Scientist: The target is ribosome-associated translation inhibitor RaiA from Saprospiraceae: MVTTIQSIHFNADEKLINLIEGKLNRLTHYLQDKVLETKVILRLEQVGRIQDKVVEVIINLPGQPVVAKCTRKSFEEALLQVIASLKKQLLRYKEKIQQKHS

The starting minibinder is: QRPRRFIRIRLYKRLPNGKTRPLQEVYVSADLPRAERLRRARAIVKAAREFDGRLTRRGARAIYDALLNPESATIDFDQ

In silico complex, binder last:
Amino acid sequence: MVTTIQSIHFNADEKLINLIEGKLNRLTHYLQDKVLETKVILRLEQVGRIQDKVVEVIINLPGQPVVAKCTRKSFEEALLQVIASLKKQLLRYKEKIQQKHS
Amino acid sequence: QRPRRFIRIRLYKRLPNGKTRPLQEVYVSADLPRAERLRRARAIVKAAREFDGRLTRRGARAIYDALLNPESATIDFDQ
Repeated sequence: MVTTIQSIHFNADEKLINLIEGKLNRLTHYLQDKVLETKVILRLEQVGRIQDKVVEVIINLPGQPVVAKCTRKSFEEALLQVIASLKKQLLRYKEKIQQKHS
Repeated sequence: QRPRRFIRIRLYKRLPNGKTRPLQEVYVSADLPRAERLRRARAIVKAAREFDGRLTRRGARAIYDALLNPESATIDFDQ
């Protein structure tokens, strides 16, 4: 469950909020009983004459958090890259807990 | 099985030219336990007072009310 979405110094489009919630809920579905919280931070970053879009996602899990951050020309592109990174990390996390017991 | 909803807290700073500047916008899940919503309200109020804006007593109460008694999923504030 996505617990918090925050935008820094701008107002996020509600369509973007719905997209983030939908994609992250799908990503964490099979680990939903392990996920303690999912936090999203959105910010704008001025680099020269171009305004980059930054997405950071923190998934808190027992043991260690899974974190990804990506900067792209759009929030949608940044989100897709963040999801690709989180998917790989969550696969490794899932394999780790299957090999070990508390 | 409640529909998934967010409580939106939107903070502004009024500039001398009459325009407003966004400080932050926070979507907090309405499905969080009351204690967690209270903790988030405290954090938002603290950040607003320490960051780039002045938060009135009315504004702080409105943030607490929005997160503790979410009759609507979306609330906008002007500071």

All structures and outcomes here are computed predictions, and none has been measured.

Tell me if the binder swap Y27L compromises binding. Y27 pairs its backbone with target I5 and rests against target I5 and I17.

Colleague: No, predicted binding is about the same, so the starting design remains the parent sequence, the best so far. Leucine loses the packing against I5 but keeps the backbone pairing and I17 contact, which apparently suffice.

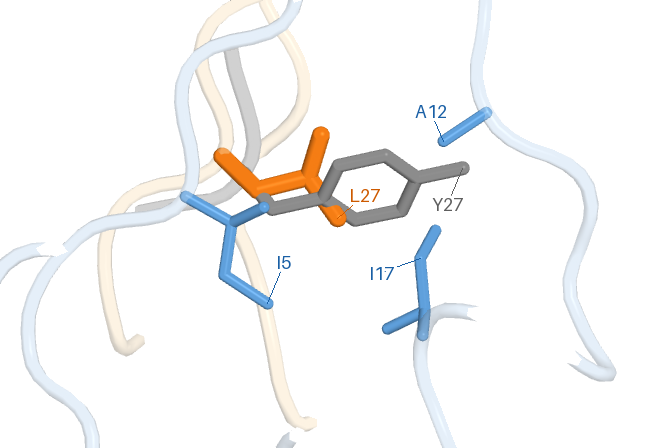
Y27L, with the old side chain gray, the new one orange, and target I5, A12 and I17 blue. Dashes in these pictures mark polar contacts in a single prediction; the text counts only contacts that most of the models share.

Scientist: Binder E25 pairs backbones with target S7, touches target N11 and hydrogen-bonds to target A12's backbone. Does E25N make the association less stable?

Colleague: Yes, far less stable in the prediction. No reliable binding position emerges, perhaps because the shorter, neutral asparagine cannot replace the bond to A12.

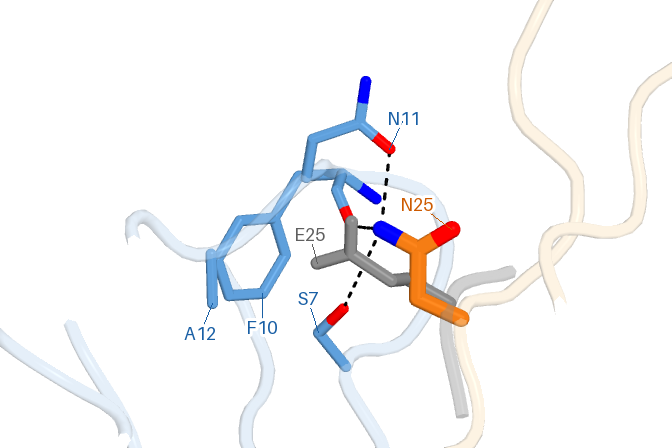
E25N beside target S7, N11 and A12.

Scientist: Comment on whether E25V, at that same site, favours or disfavours binding.

Colleague: It disfavours predicted binding. Valine keeps the target S7 and N11 contacts, but its side chain cannot hydrogen-bond. Binder Y27 bonds to target A12 instead, apparently without compensating.

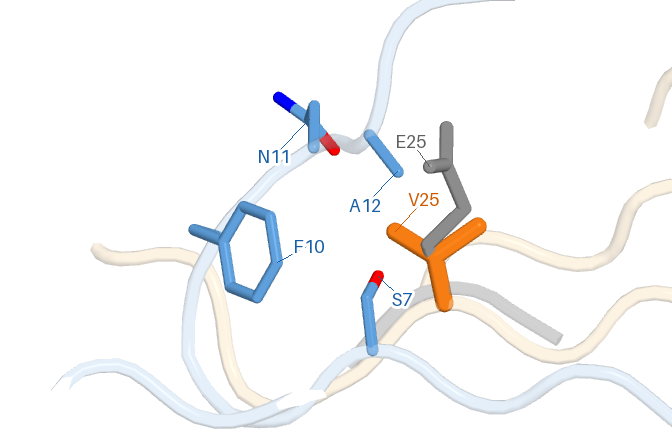
E25V beside target S7, N11 and A12.

Scientist: Binder S29 pairs with target T3, while binder R40 hydrogen-bonds to target T4 and salt-bridges target E37. Any binding penalty from S29R with R40Q?

Colleague: None; it's a predicted bonus, and this mutant becomes the parent sequence. R29 keeps the pairing and lies along target M1, V2 and T3. Q40 touches T4 and hydrogen-bonds to E37. Binder V28 now meets target T4, and binder D52 bonds to target H9 as binder F51 loses contact there. Broader packing may help, though neither swap can be credited alone.

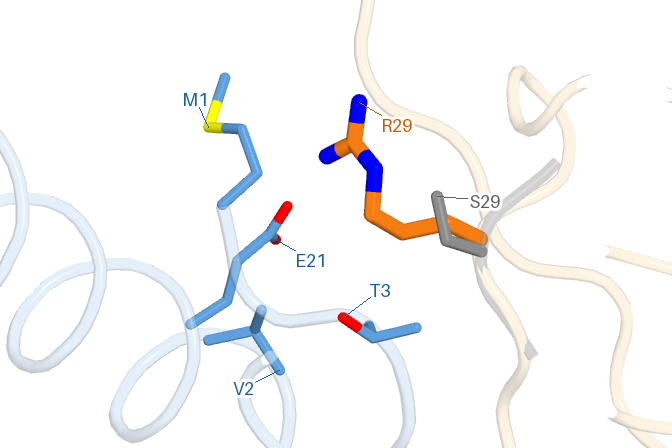
S29R beside target M1, V2 and T3.

Scientist: In this new parent sequence, E25 still contacts target S7, N11 and A12. Does E25N reduce affinity here?

Colleague: Yes, predicted affinity falls sharply. Asparagine retains only the backbone pairing with S7, suggesting that glutamate's side-chain contacts matter.

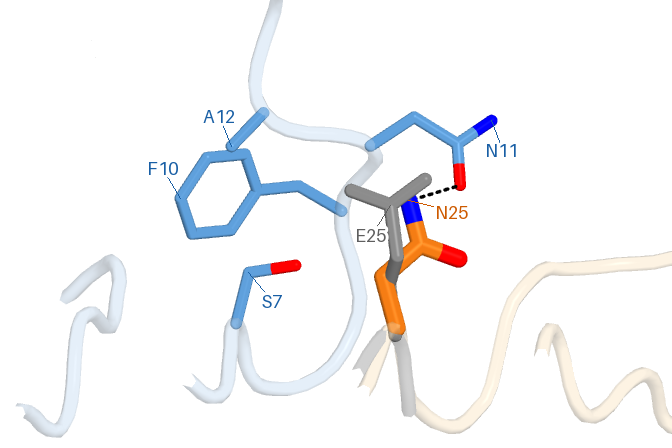
E25N near target S7, F10, N11 and A12.

Scientist: Does E25W with R29L disrupt association? E25 holds that target loop, and R29 covers target M1 through T3.

Colleague: Yes, modelled association is severely disrupted, with no dependable placement. Tryptophan may crowd the loop, but leucine's part can't be separated out.

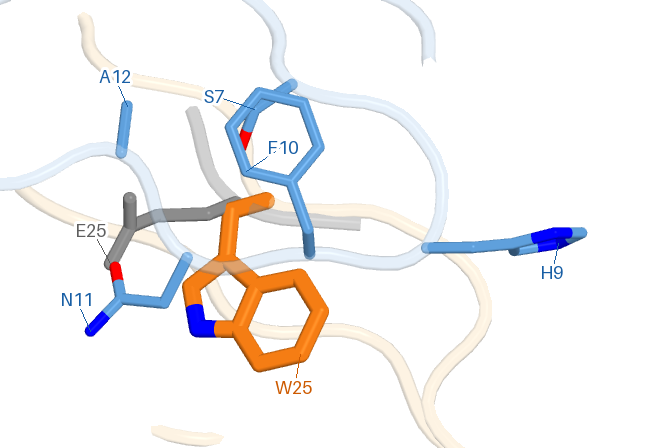
E25W beside target S7, N11 and A12.

Scientist: Binder Q24 hydrogen-bonds to target Q6, and Y27 contacts target I5 and I17. Tell me if Q24S with Y27G compromises binding.

Colleague: Yes, predicted binding is badly compromised, and the complex's arrangement is uncertain. Serine may fall short of Q6, while glycine removes a packing side chain and probably loosens the strand.

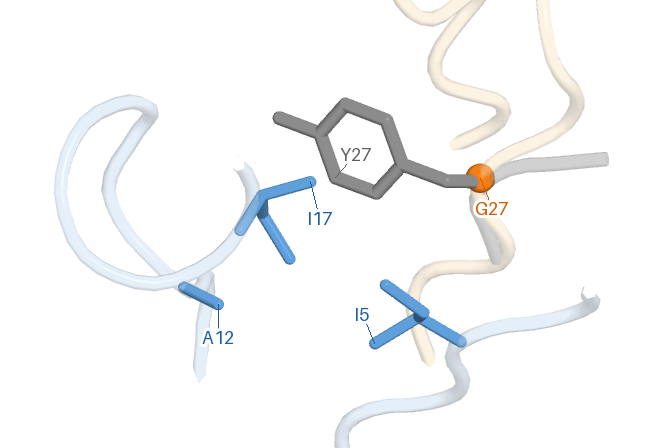
Y27G beside target I5, A12 and I17.

Scientist: Binder F6 leans on target E21, and binder R10 on target N11. Does F6E with R10Y make the association less stable?

Colleague: Yes, it is predicted to be much less stable. There is no trustworthy bound structure, but a negative charge beside E21 could be repelled.

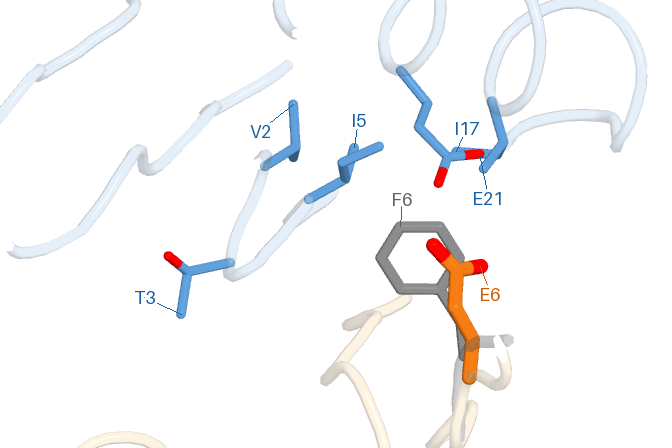
F6E overlaid on the parent's pose, with target V2, I17 and E21.

Scientist: Comment on whether E25L with V28E favours or disfavours binding. E25 bonds to target S7 and A12, and V28 touches target T4.

Colleague: The pair strongly disfavours computed binding, leaving the binder's position unresolved. Leucine lacks a polar tip for A12, and glutamate may suit the strand less than valine does.

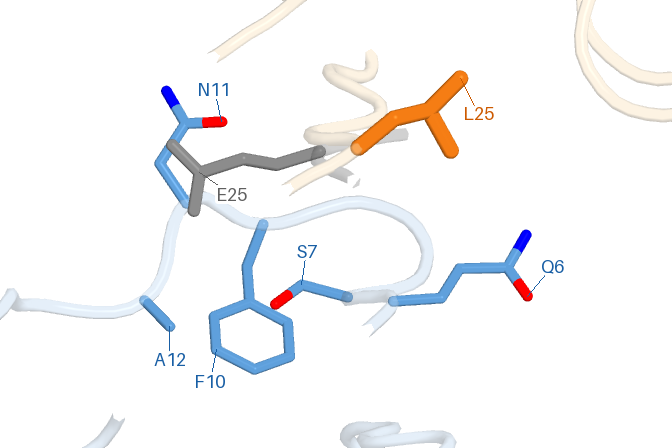
E25L overlaid on the parent's pose, with target S7, N11 and A12.

Scientist: Binder L23 pairs backbones with target H9, as R29 does with target T3. Any binding penalty from L23I with R29Y?

Colleague: Yes, a large predicted penalty. I23 keeps its pairing. Y29 touches target V2 and T3 and hydrogen-bonds to target E21, but loses its backbone bond. The strand may sit less well, through either swap.

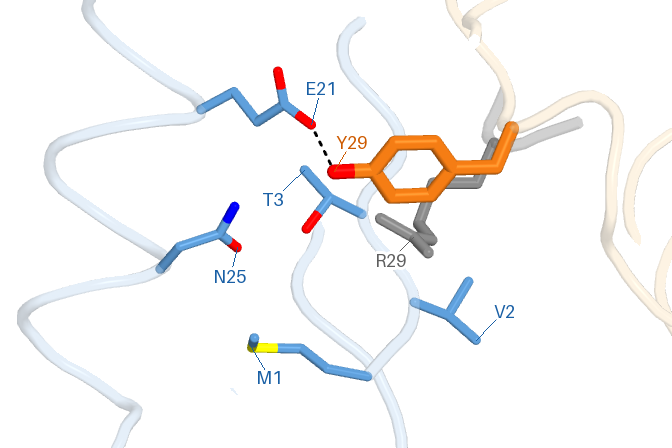
R29Y beside target V2, T3 and E21.

Scientist: Does E25I, replacing the glutamate that meets target S7, N11 and A12, reduce affinity?

Colleague: Yes, expected affinity drops steeply. As with valine, the S7 and N11 contacts survive and binder Y27 takes over bonding to A12. A hydrophobic side chain seems a poor substitute beside this loop's backbone.

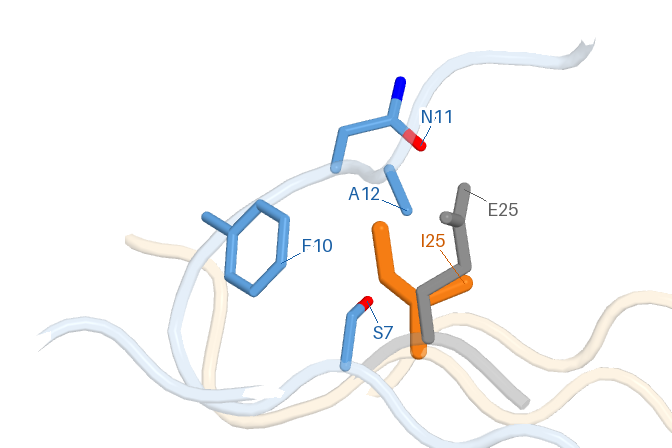
E25I beside target S7, N11 and A12.

Scientist: R29 lies along target M1 through T3 and bonds to T3's backbone. Does R29P disrupt association?

Colleague: No, predicted association is essentially unaffected, and the parent sequence stays. Proline has no backbone NH to donate and keeps only packing against T3. That bond seems dispensable here, perhaps offset by new ones elsewhere, including binder R10 to target N11.

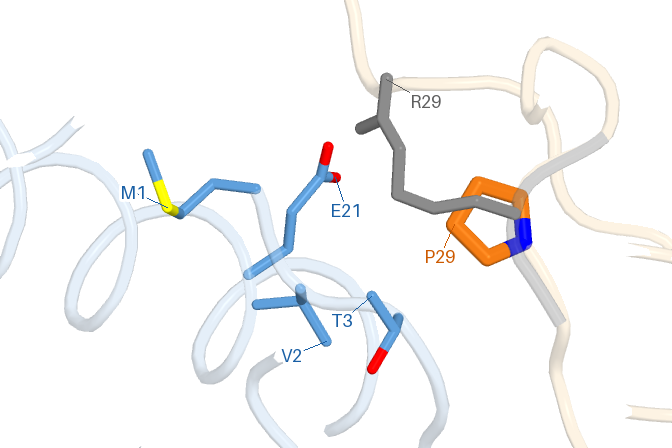
R29P beside target M1, V2 and T3.

Scientist: Tell me if E25R with Y27R compromises binding. The old side chains reach target A12 and I17, respectively.

Colleague: Yes, predicted binding suffers greatly, with no clear docking position. Reversing the charge at 25 and putting a charge against hydrophobic I17 could both contribute.

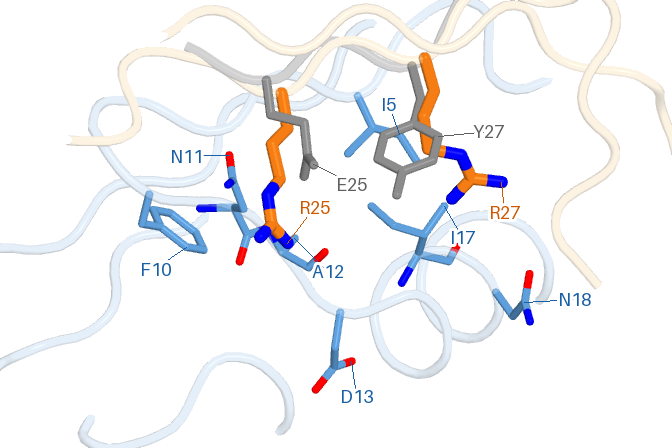
E25R and Y27R overlaid on the parent's pose, with target I5, N11, A12 and I17.

Scientist: Y27 meets target I5 and I17, and V28 meets target T4. Does Y27F with V28L make the association less stable?

Colleague: Yes, modelled stability is far lower. F27 still pairs and packs, but L28 only grazes target T3 and T4, and binder Q40 loses its T4 contact. Leucine may fit poorly there, though the missing tyrosine hydroxyl could also matter.

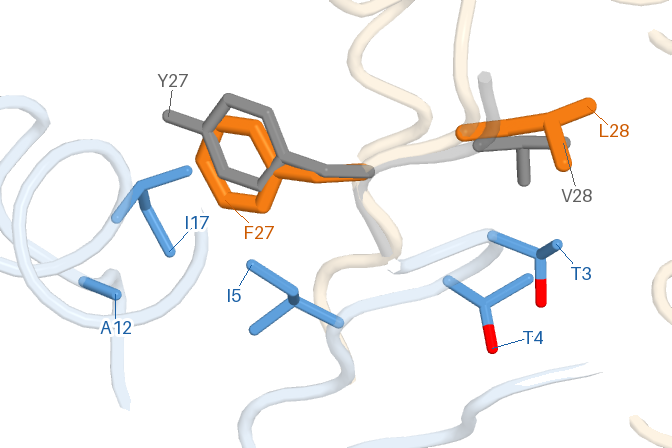
Y27F and V28L beside target T3, T4, I5 and I17.

Scientist: Comment on whether E25F with Y27R favours or disfavours binding. Again, the old side chains meet target A12 and I17.

Colleague: It heavily disfavours predicted binding, and no convincing complex forms. Both look mismatched: a nonpolar ring replaces a hydrogen-bond acceptor, and a charge replaces aromatic packing.

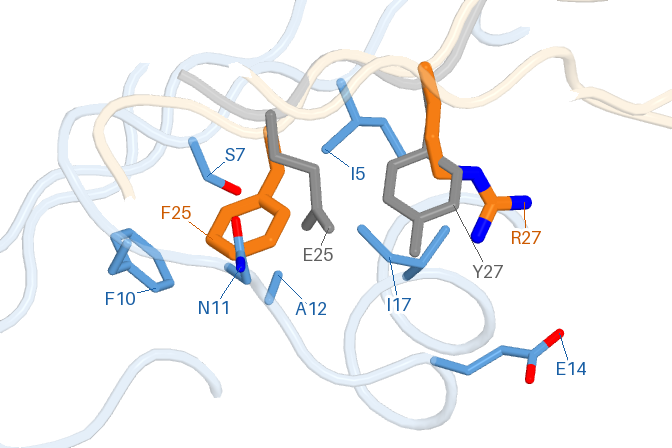
E25F and Y27R overlaid on the parent's pose, with target I5, N11, A12 and I17.

Scientist: L23 pairs with target H9, and V28 rests on target T4. Any binding penalty from L23F with V28Y?

Colleague: Yes, a heavy computed penalty. Each ring packs against its predecessor's partner, but binder Q40 loses T4 and binder D52 loses H9. The added bulk may displace these helix residues.

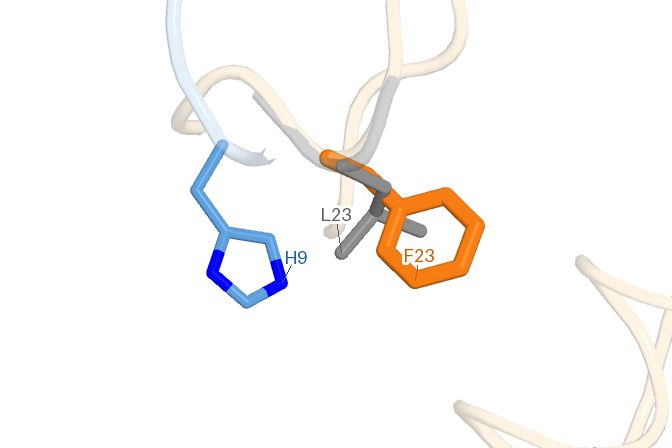
L23F beside target H9.

Scientist: Binder F51, on the helix, has no consistent target contact in the parent sequence. Does F51Q reduce affinity?

Colleague: No, predicted affinity rises greatly, and this mutant becomes the parent sequence. Glutamine only brushes target Q6 and I8, so direct contacts don't explain the gain. A polar residue may suit this spot better than an unengaged ring.

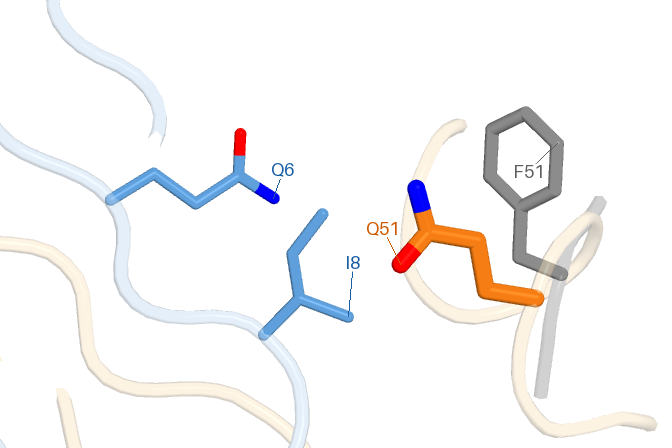
F51Q beside target Q6 and I8.

Scientist: Binder Q1 makes no lasting target contact, while Y27 still meets target I5 and I17. Does Q1R with Y27M disrupt association?

Colleague: Yes, predicted association is strongly disrupted. R1 stays unengaged and methionine keeps both contacts. Binder L32 loses target T3, but the contacts hardly account for so large a drop.

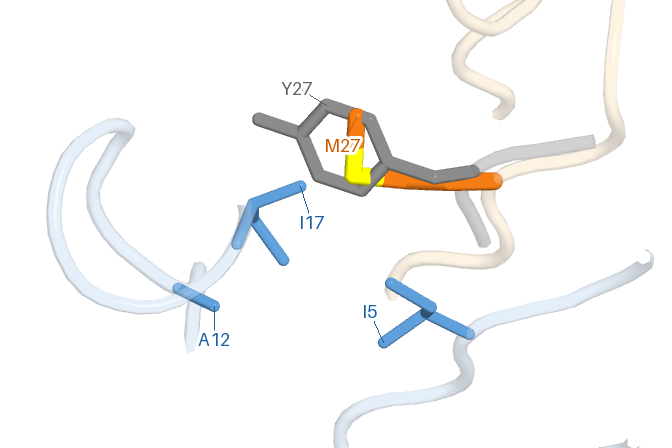
Y27M beside target I5, A12 and I17.

Scientist: Tell me if Y27F alone, facing the same target I5 and I17, compromises binding.

Colleague: Yes, predicted binding is weaker. Phenylalanine preserves both contacts, so the hydroxyl appears to help in a way they don't reveal.

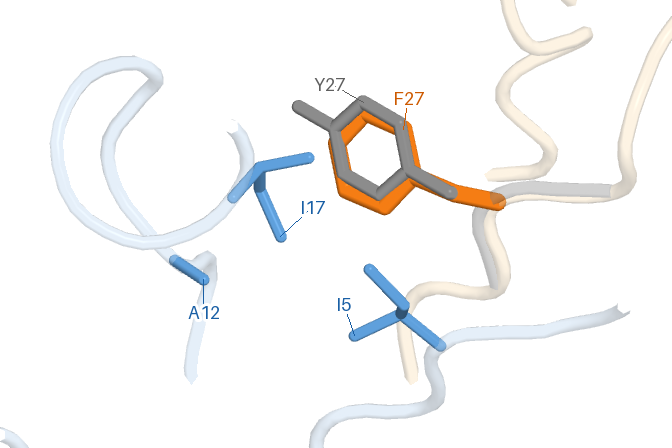
Y27F beside target I5, A12 and I17.

Scientist: Which design comes out best overall?

Colleague: The one carrying S29R, R40Q and F51Q, predicted to bind far better than the start, with a confidently modelled interface: QRPRRFIRIRLYKRLPNGKTRPLQEVYVRADLPRAERLRQARAIVKAAREQDGRLTRRGARAIYDALLNPESATIDFDQ

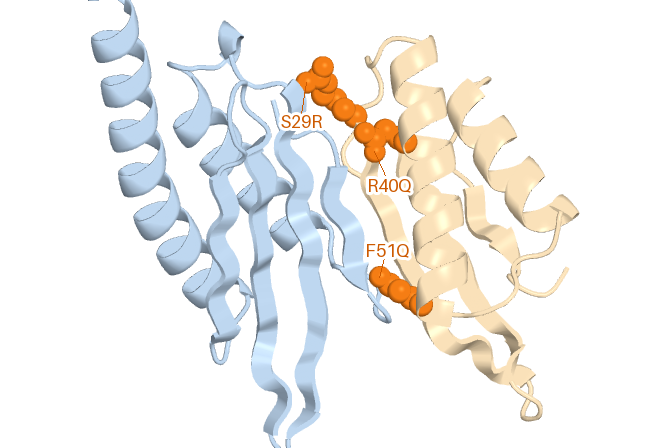
The final complex, with the target pale blue, the binder pale orange and side chains changed from the start as orange spheres.

Scientist: What does this target want from a binder?

Colleague: The predictions favour a binder strand whose positions 23, 25, 27 and 29 pair backbones with target H9, S7, I5 and T3. They favour glutamate at 25, reaching target A12's backbone; every replacement tried fares worse. At 27 they favour tyrosine against target I17, although leucine is tolerated in the starting design. Position 29 accepts arginine or proline.

Around that strand, the best model has binder F6 against target V2, I17 and E21, binder Q24 bonded to target Q6, and compact binder V28 on target T4. The binder's helix offers polar residues: Q40 to target E37, D52 to target H9, and Q51, the only swap shown to help by itself.

The predictions argue against shortening binder E25 or making it hydrophobic. Less certainly, since these come only in paired swaps, they discourage glycine, arginine or methionine at 27, larger side chains at 28, and an acid at 6.